# Fitting a helical minibinder to a DUF2624 protein

The site on this DUF2624 domain-containing protein from Bacillaceae posed a mixed chemical problem. Its helices displayed greasy side chains, which are readily buried, close to charged ones, which are costly to take out of water.

Target sequence: MKIVQQIVNKKVNNITPKELLKYSKQYNIPITDQQAHTLVSVIRQQPVNIYNLEERRNLIKQIAQVTDRETARRVNELFQQLM

Starting binder, 94 residues: SSELIEELEELLRKIERSPPEEAEYYFFQLIFAYGRIKRRIRRARRGGAGGEAEEEARELERALERFSRRDARALEDLARRLERAEEEEEEEED

Here is the predicted structure of the unmutated complex.
Amino acid sequence: MKIVQQIVNKKVNNITPKELLKYSKQYNIPITDQQAHTLVSVIRQQPVNIYNLEERRNLIKQIAQVTDRETARRVNELFQQLM
Amino acid sequence: SSELIEELEELLRKIERSPPEEAEYYFFQLIFAYGRIKRRIRRARRGGAGGEAEEEARELERALERFSRRDARALEDLARRLERAEEEEEEEED
């Protein structure tokens, strides 16, 4: 659904550190407060369309760099459930 | 299969009736529920489960199509409600 993609992309690109920490706890993908702030800064500099394969892969790579490969893998699993 | 469709219907009602923070949670649950249905359809068609599995897959596809046509306005309204709630939080933090 096109409206679903719009809502998801808007949420991702406008996510706050508070919201990111909330979702990390809800989906049991623990990240630190510092990691949440860093990830938000990364996203704000380069907004993403997670439904675009190349852009999604780049975001996952950046998540791995800020956190670790296991966290990035679990986030990728969540993104694929949104598709 | 009727349980999966009933879950979608309940989640949409919760999205429409809930305050923005709760509606956002239900929105993501709705998206994940769609994903589970899509994966069940894919497994039924690739697993060689036979005619009953294919019939279930077609039933689920028809339900998703009906449901997605109903959802568009509600989800557009949700998007606007979430934006307004974020603006209110920013004002209170000042």
């Amino acid at each position: 659904m096109k409206i679903v993609q719009q809502i998801v992309n808007k949420k991702v690109n406008n996510i706050t550190p508070k919201e990111l920490l909330k979702y990390s706890k809800q989906y049991n993908i623990p990240i630190t407060d510092q990691q949440a702030h860093t990830l938000v800064s990364v996203i704000r500099q380069q907004p993403v369309n997670i439904y675009n394969l190349e852009e999604r892969r780049n975001l996952i790579k950046q998540i791995a760099q800020v956190t670790d490969r296991e966290t990035a893998r679990r986030v990728n699993e969540l993104f694929q459930q949104l598709m | 299969s009727s349980e999966l469709i009933e879950e979608l219907e309940e989640l949409l009602r919760k999205i429409e009736r809930s305050p923005p923070e709760e509606a956002e949670y239900y929105f993501f649950q709705l998206i994940f529920a769609y994903g589970r249905i899509k994966r069940r359809i894919r497994r039924a068609r690739r697993g060689g489960a036979g005619g009953e599995a294919e019939e279930e897959a077609r039933e689920l596809e028809r339900a998703l199509e009906r449901f997605s046509r109903r959802d568009a306005r509600a989800l557009e309204d949700l998007a606007r409600r979430l934006e307004r709630a974020e603006e209110e939080e920013e004002e209170e933090e000042d």

Structures and outcomes alike were computed, not measured, with each effect judged by comparing predicted interfaces. Every mutant was made from the running best and compared with it, and all replacements were in the binder.

## The hydrophobic contacts of helices 2 and 3

The first mutant was Phe32Asn+Arg39Ala. Binder Phe32 had rested against target Tyr27, Leu78, Gln81 and Leu82, while Arg39 only grazed Gln81. The pair was computed to be strongly unfavorable, and the binder could not be placed reliably. Losing a ring from a largely nonpolar patch was a plausible cause, but either replacement could have been responsible.

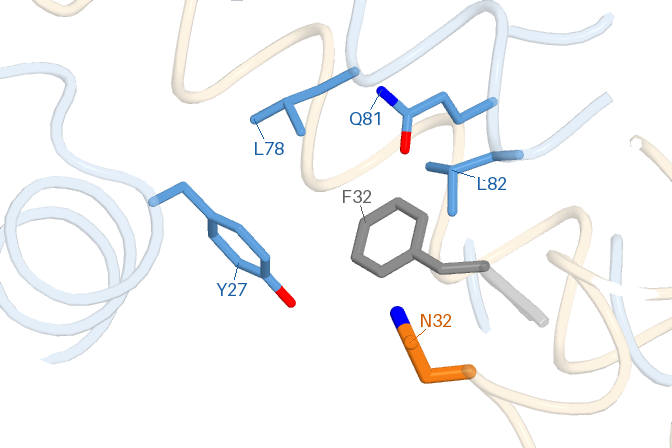
Phe32Asn laid onto the earlier pose, with the old side chain gray, the new one orange, and target Tyr27, Leu78, Gln81 and Leu82 blue. The close-ups each come from a single predicted structure, whose polar contacts are dashed; the text counts only contacts that most of the models share.

Glu76Met replaced an acid that lay against target Ile3. It was computed to be unfavorable. Methionine might seem a natural partner for isoleucine, but no dependable complex emerged to explain the result.

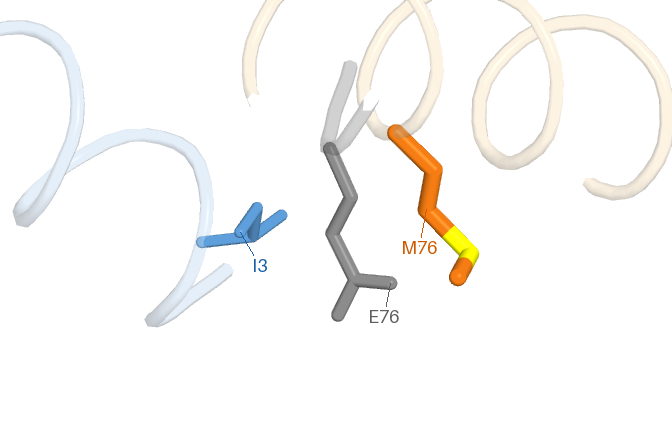
Glu76Met beside target Ile3.

Ala72Gln+Glu76Asp enlarged an alanine that brushed target Ile3 and shortened the glutamate resting on it. The computed effect was unfavorable. The binding geometry became uncertain, and the two replacements could not be judged separately.

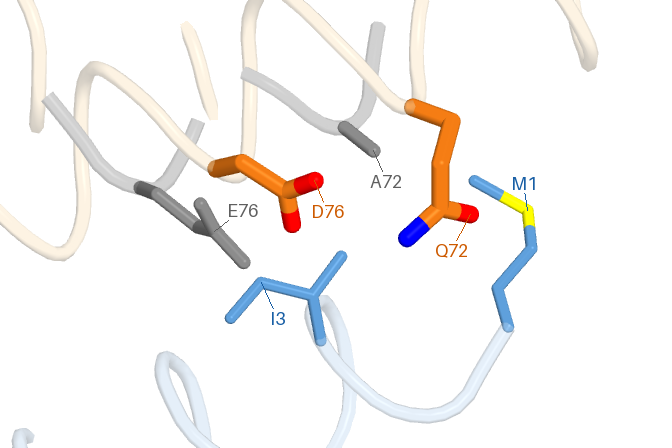
Ala72Gln+Glu76Asp near target Met1 and Ile3.

Phe32Met+Glu83Ala exchanged the ring on the target's Tyr27 patch for a flexible chain and removed an acid paired with target Lys10. This mutant was computed to be unfavorable, with no trustworthy placement. Either the ring or the salt bridge may have been missed.

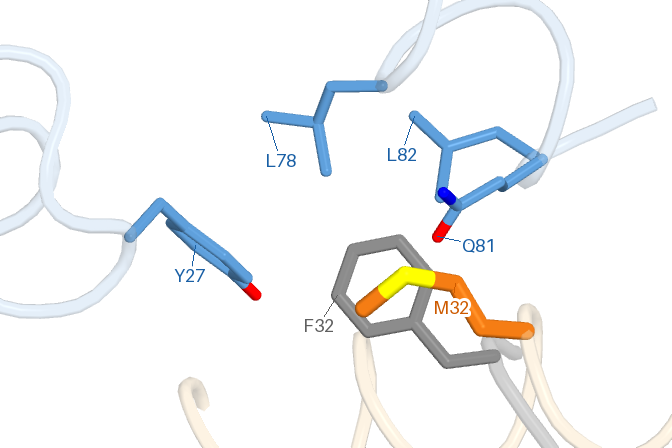
Phe32Met among target Tyr27, Leu78, Gln81 and Leu82.

## The polar rim and nearby packing

Glu86Lys reversed a charge on binder helix 3 that had sat close to target Glu19. The reversal was computed to be favorable and became the running best. The lysine only brushed target Asn14, and binder Phe32 lost contact with target Leu78, so the gain probably came from relieving repulsion between two acids.

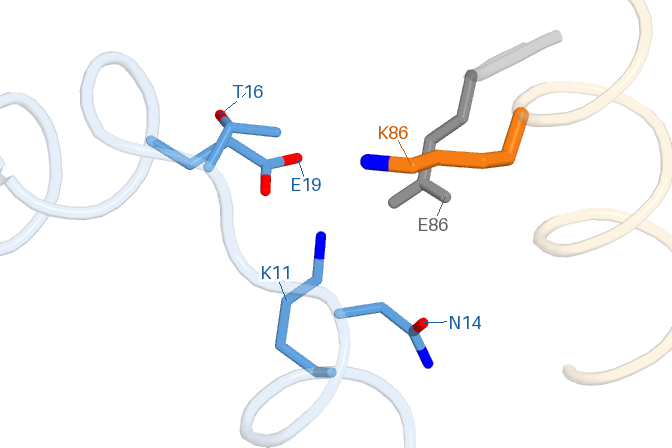
Glu86Lys with target Lys11, Asn14, Thr16 and Glu19.

Tyr25Leu removed a helix 2 ring that leaned on target Gln26. The change was computed to be unfavorable. Leucine found no steady partner, and binder Glu24 lost a hydrogen bond to target Tyr23, although binder Phe32 regained target Leu78. The shorter side chain may have been unable to span the gap.

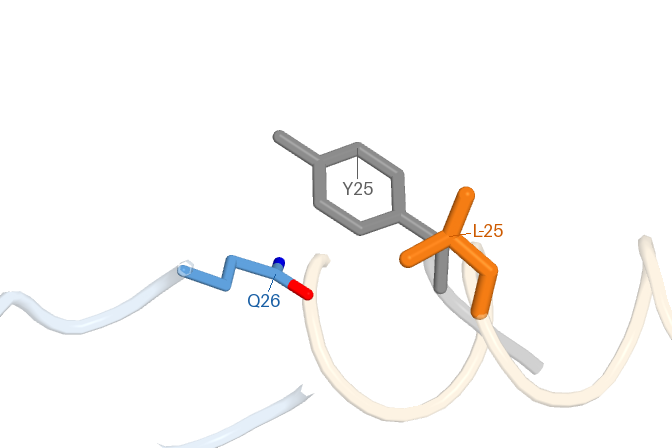
Tyr25Leu beside target Gln26.

Glu76Met was then made alongside binder Lys86, again replacing the acid against target Ile3. Here too it was computed to be unfavorable. Methionine made no lasting contact, and despite some gains on helix 2, binder Leu75 and Ala79 left target Ile3 and Ile7, respectively. This suggested that glutamate helped seat helix 3.

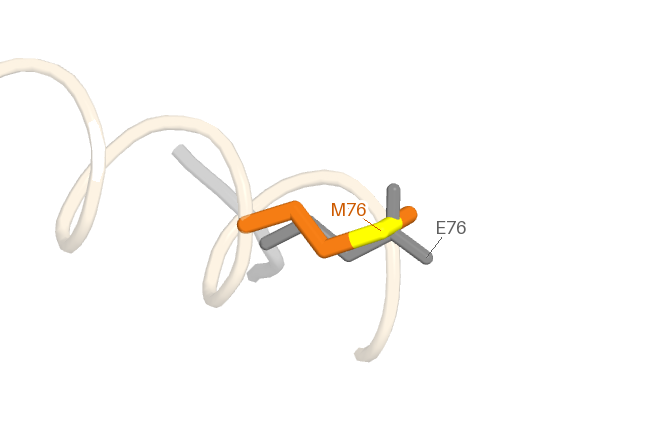
Glu76Met with the old binder laid onto the new pose and no target residue near enough to draw.

Glu24Leu+Tyr25Phe stripped polar groups from two neighbors. Binder Glu24 had formed a salt bridge with target Lys11 and a hydrogen bond with target Tyr23, while binder Tyr25 touched target Gln26. The computed outcome was strongly unfavorable, leaving no reliable arrangement. Leucine could make neither of glutamate's bonds, a possible cause that this pairing did not isolate.

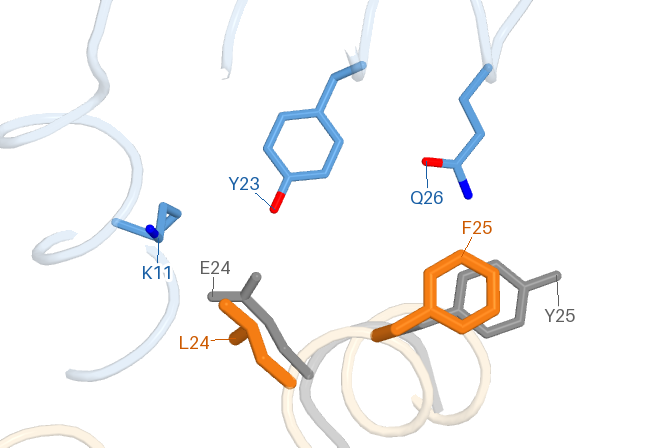
Glu24Leu+Tyr25Phe with target Lys11, Tyr23 and Gln26.

## Helix 2 beside the target's C-terminal helix

Arg39Thr altered a residue with no steady target contact in the running best. It was computed to be strongly unfavorable, and the binder's position became uncertain. The contacts did not explain this.

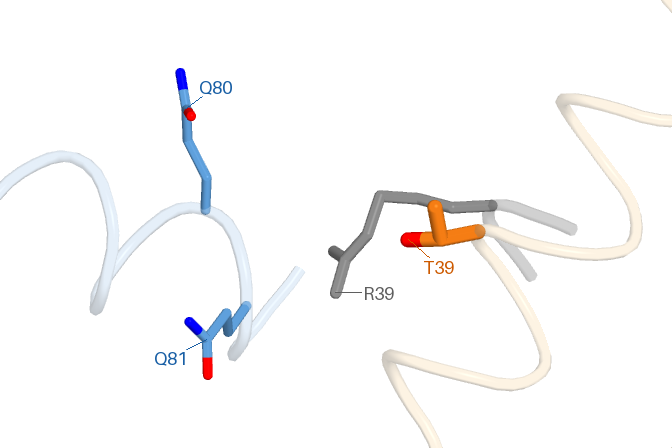
Arg39Thr laid onto the earlier pose near target Gln80 and Gln81.

Arg39Glu reversed the charge of the same unengaged arginine. Again the computed effect was strongly unfavorable, without a credible complex. Since neutral and acidic substitutes both fared badly, arginine's reach or positive charge may have mattered near the target's C terminus.

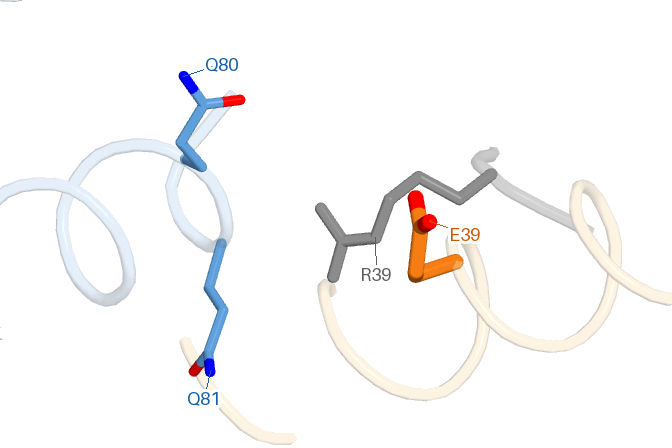
Arg39Glu near target Gln80 and Gln81.

Gln29Leu put a hydrocarbon where an amide had grazed target Tyr27. This was computed to be strongly unfavorable. No convincing placement remained, and so faint an original contact offered little explanation.

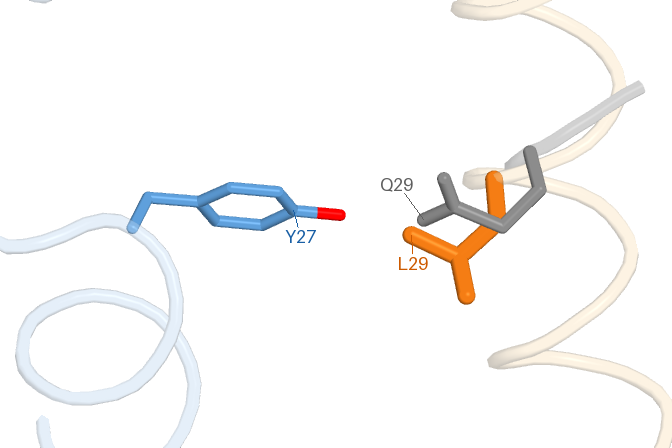
Gln29Leu beside target Tyr27.

Phe32Leu+Leu75Phe swapped side chains between the helices. Binder Phe32 had covered target Tyr27, Gln81 and Leu82, and binder Leu75 had met target Ile3. Computed to be strongly unfavorable, the swap left the docking unresolved. Both positions stayed hydrophobic, so shape probably mattered at one or both.

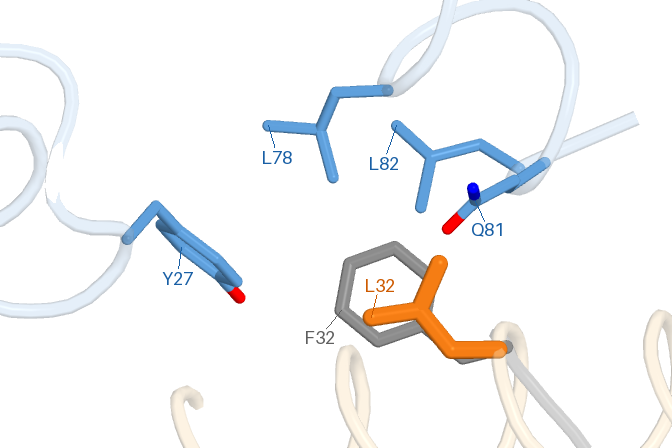
Phe32Leu among target Tyr27, Leu78, Gln81 and Leu82.

## Around the target's N-terminal helix

Ser68Glu lengthened and charged a helix 3 residue that had just reached target Met1. The replacement was computed to be strongly favorable and joined Glu86Lys in the running best. Glutamate lay against target Lys2 and Ile3 and hydrogen-bonded to the backbone of target Ile3 and Val4. A helix's first turn exposes unpaired NH groups, so the carboxylate probably acted as a cap.

The binder also shifted. Its Glu24 gained a salt bridge to target Lys22 and packing against target Tyr23, while approaching the like charge of target Glu19. Binder Tyr25 and Phe27 gave up some packing.

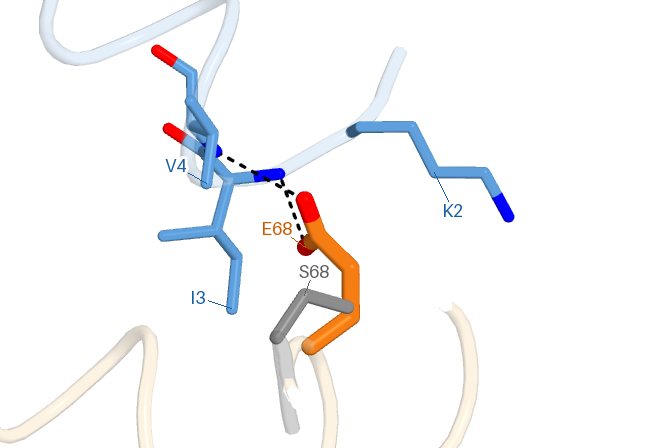
Ser68Glu with target Lys2, Ile3 and Val4, the old binder laid onto the new pose.

Ile31Ala trimmed a side chain lodged against target Val8 and Leu82. It was computed to be roughly neutral and was not kept. Alanine made only glancing contacts and binder Glu68 lost its hydrogen bonds to the target backbone, but binder Phe27 gained target Val4 and Val8, and binder Phe28 reached target Lys11. The rings may have compensated.

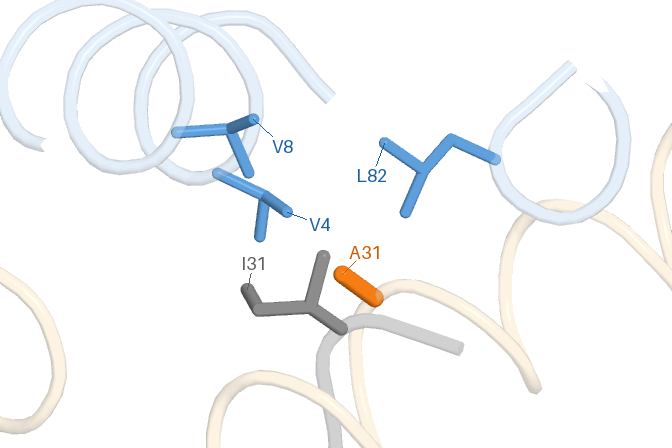
Ile31Ala with target Val4, Val8 and Leu82.

Glu68Gln+Leu75Gln neutralized the acid at the target's helix start and put a polar group in place of a leucine now touching target Ile7. Together they were computed to be strongly unfavorable, yielding no dependable geometry. A weaker cap, lost nonpolar packing or both could have accounted for it.

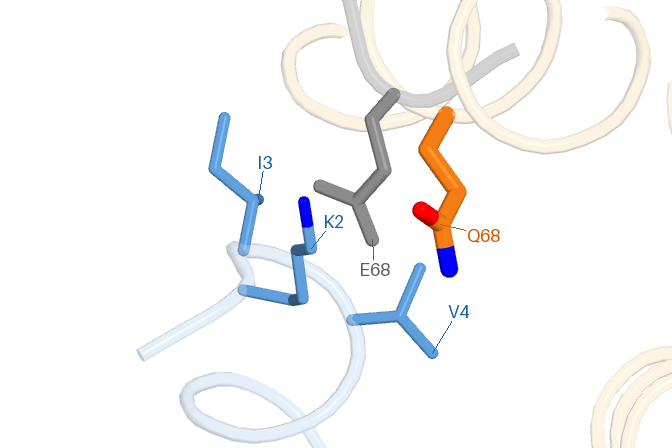
Glu68Gln laid onto the earlier pose beside target Lys2, Ile3 and Val4.

In Lys38Leu+Ala79Glu, the old lysine had skimmed target Gln5, Tyr51, Leu82 and Met83, and the alanine had grazed target Ile7. The mutant was computed to be favorable, and both replacements were carried forward. Leucine settled against target Tyr51 and Met83, while glutamate lay along target Ile7 and paired with target Lys10. Binder Tyr34 and Glu65 also engaged target Gln5 and Lys2, respectively, though helix 3 lost some other packing. Each new side chain seemed suited to its surroundings, but neither was tested alone.

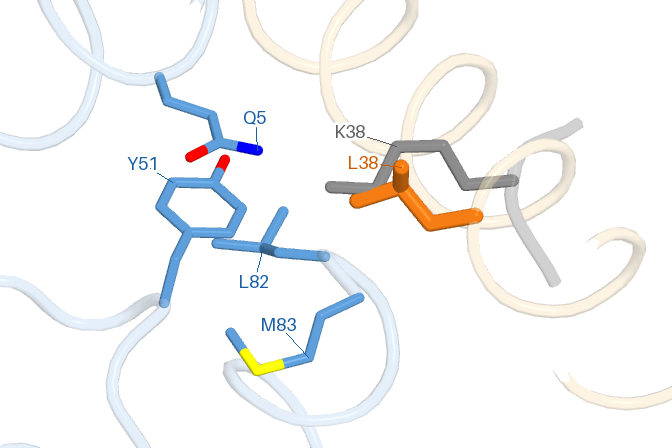
Lys38Leu among target Gln5, Tyr51, Leu82 and Met83.

Glu68Phe substituted a ring for the carboxylate bonded to the backbone of target Ile3 and Val4. The computed result was strongly unfavorable. Phenylalanine touched target Val4 but could not accept those hydrogen bonds, and binder Tyr34 and Leu38 lost target Gln5 and Tyr51, respectively. Bulk alone apparently could not stand in for a cap.

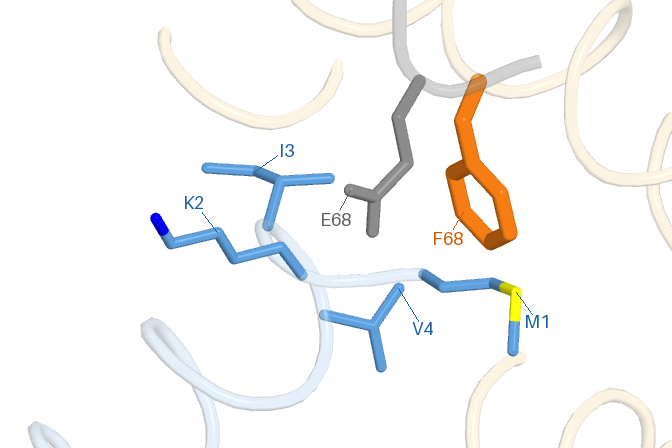
Glu68Phe with target Met1, Lys2, Ile3 and Val4.

## The target's surface lysines

Glu93Asp shortened an acid that lay against target Lys18 and formed a salt bridge with it. This was computed to be essentially neutral, leaving the running best unchanged. Aspartate kept both interactions, suggesting that length mattered little here, although binder Arg39 lost hydrogen bonds to the backbone of target Gln80 and Gln81.

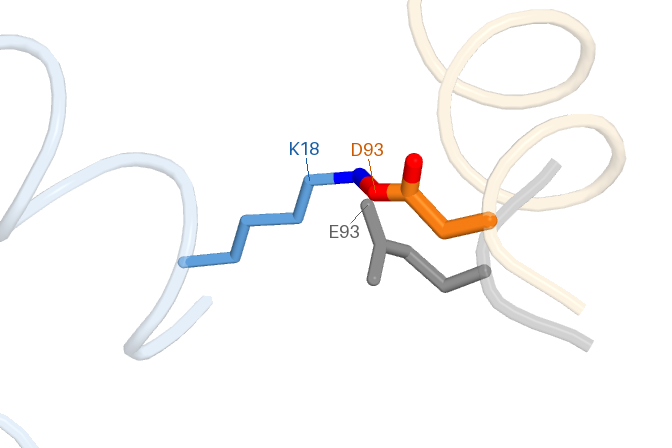
Glu93Asp beside target Lys18.

Glu24Arg reversed an acid that bridged target Lys11 and Lys22 and bonded to target Tyr23, but also sat near target Glu19. The reversal was computed to be unfavorable. Arginine lost those bonds and faced the like charge of target Lys22, while the end of binder helix 3 lost contacts with target Asn14 and Lys18. The lysines apparently outweighed the nearby acid.

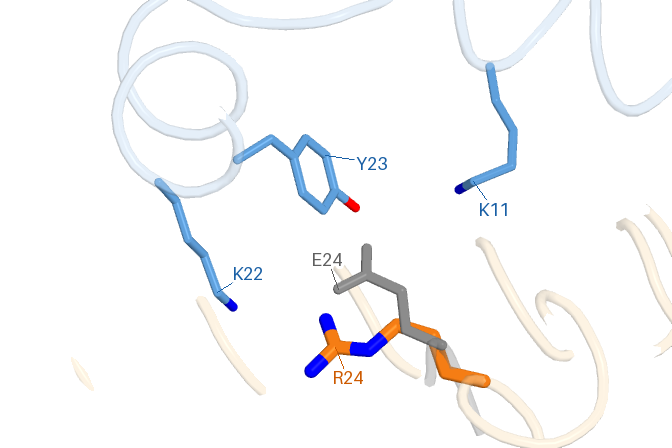
Glu24Arg with target Lys11, Lys22 and Tyr23.

## The interface as a whole

The overall best design carried Lys38Leu+Ser68Glu+Ala79Glu+Glu86Lys. It was computed to be strongly favorable relative to the start, with a confidently predicted interface.

Final sequence: SSELIEELEELLRKIERSPPEEAEYYFFQLIFAYGRILRRIRRARRGGAGGEAEEEARELERALERFERRDARALEDLERRLERAKEEEEEEED

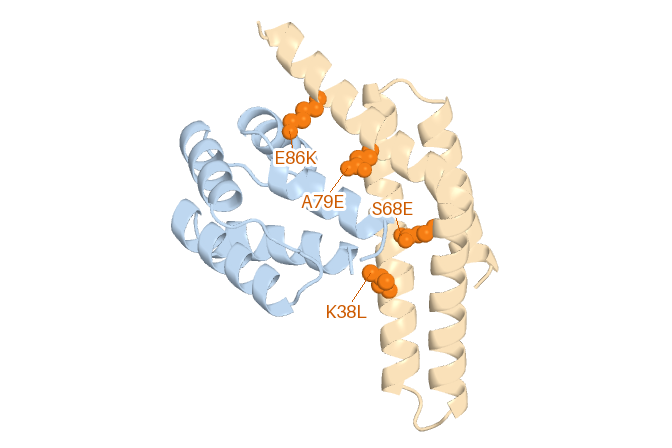
The final complex, with the target pale blue, the binder pale orange, and side chains that differ from the start as orange spheres.

The predictions favored a hydrophobic face on binder helix 2: Phe27 against target Ile7 and Val8, Phe32 against target Tyr27 and Leu82, and Leu38 against target Tyr51 and Met83. Binder Leu75 added packing on target Ile3 and Val4. Support for these positions came only from contacts and paired replacements, and binder position 31 tolerated alanine.

Around that face, the predictions favored glutamate at binder position 68 to cap the target's first helix, acids at 24, 79 and 93 facing target lysines, and lysine at 86, which ultimately paired with target Glu19. They also favored retaining binder Gln29, Glu76 and Arg39, the last eventually bonding to the target's C-terminal backbone. They disfavored a ring at binder position 68, an acid at 86, arginine at 24 and leucine at 25, and gave no support to making a residue greasy merely because a hydrophobic neighbor lay nearby.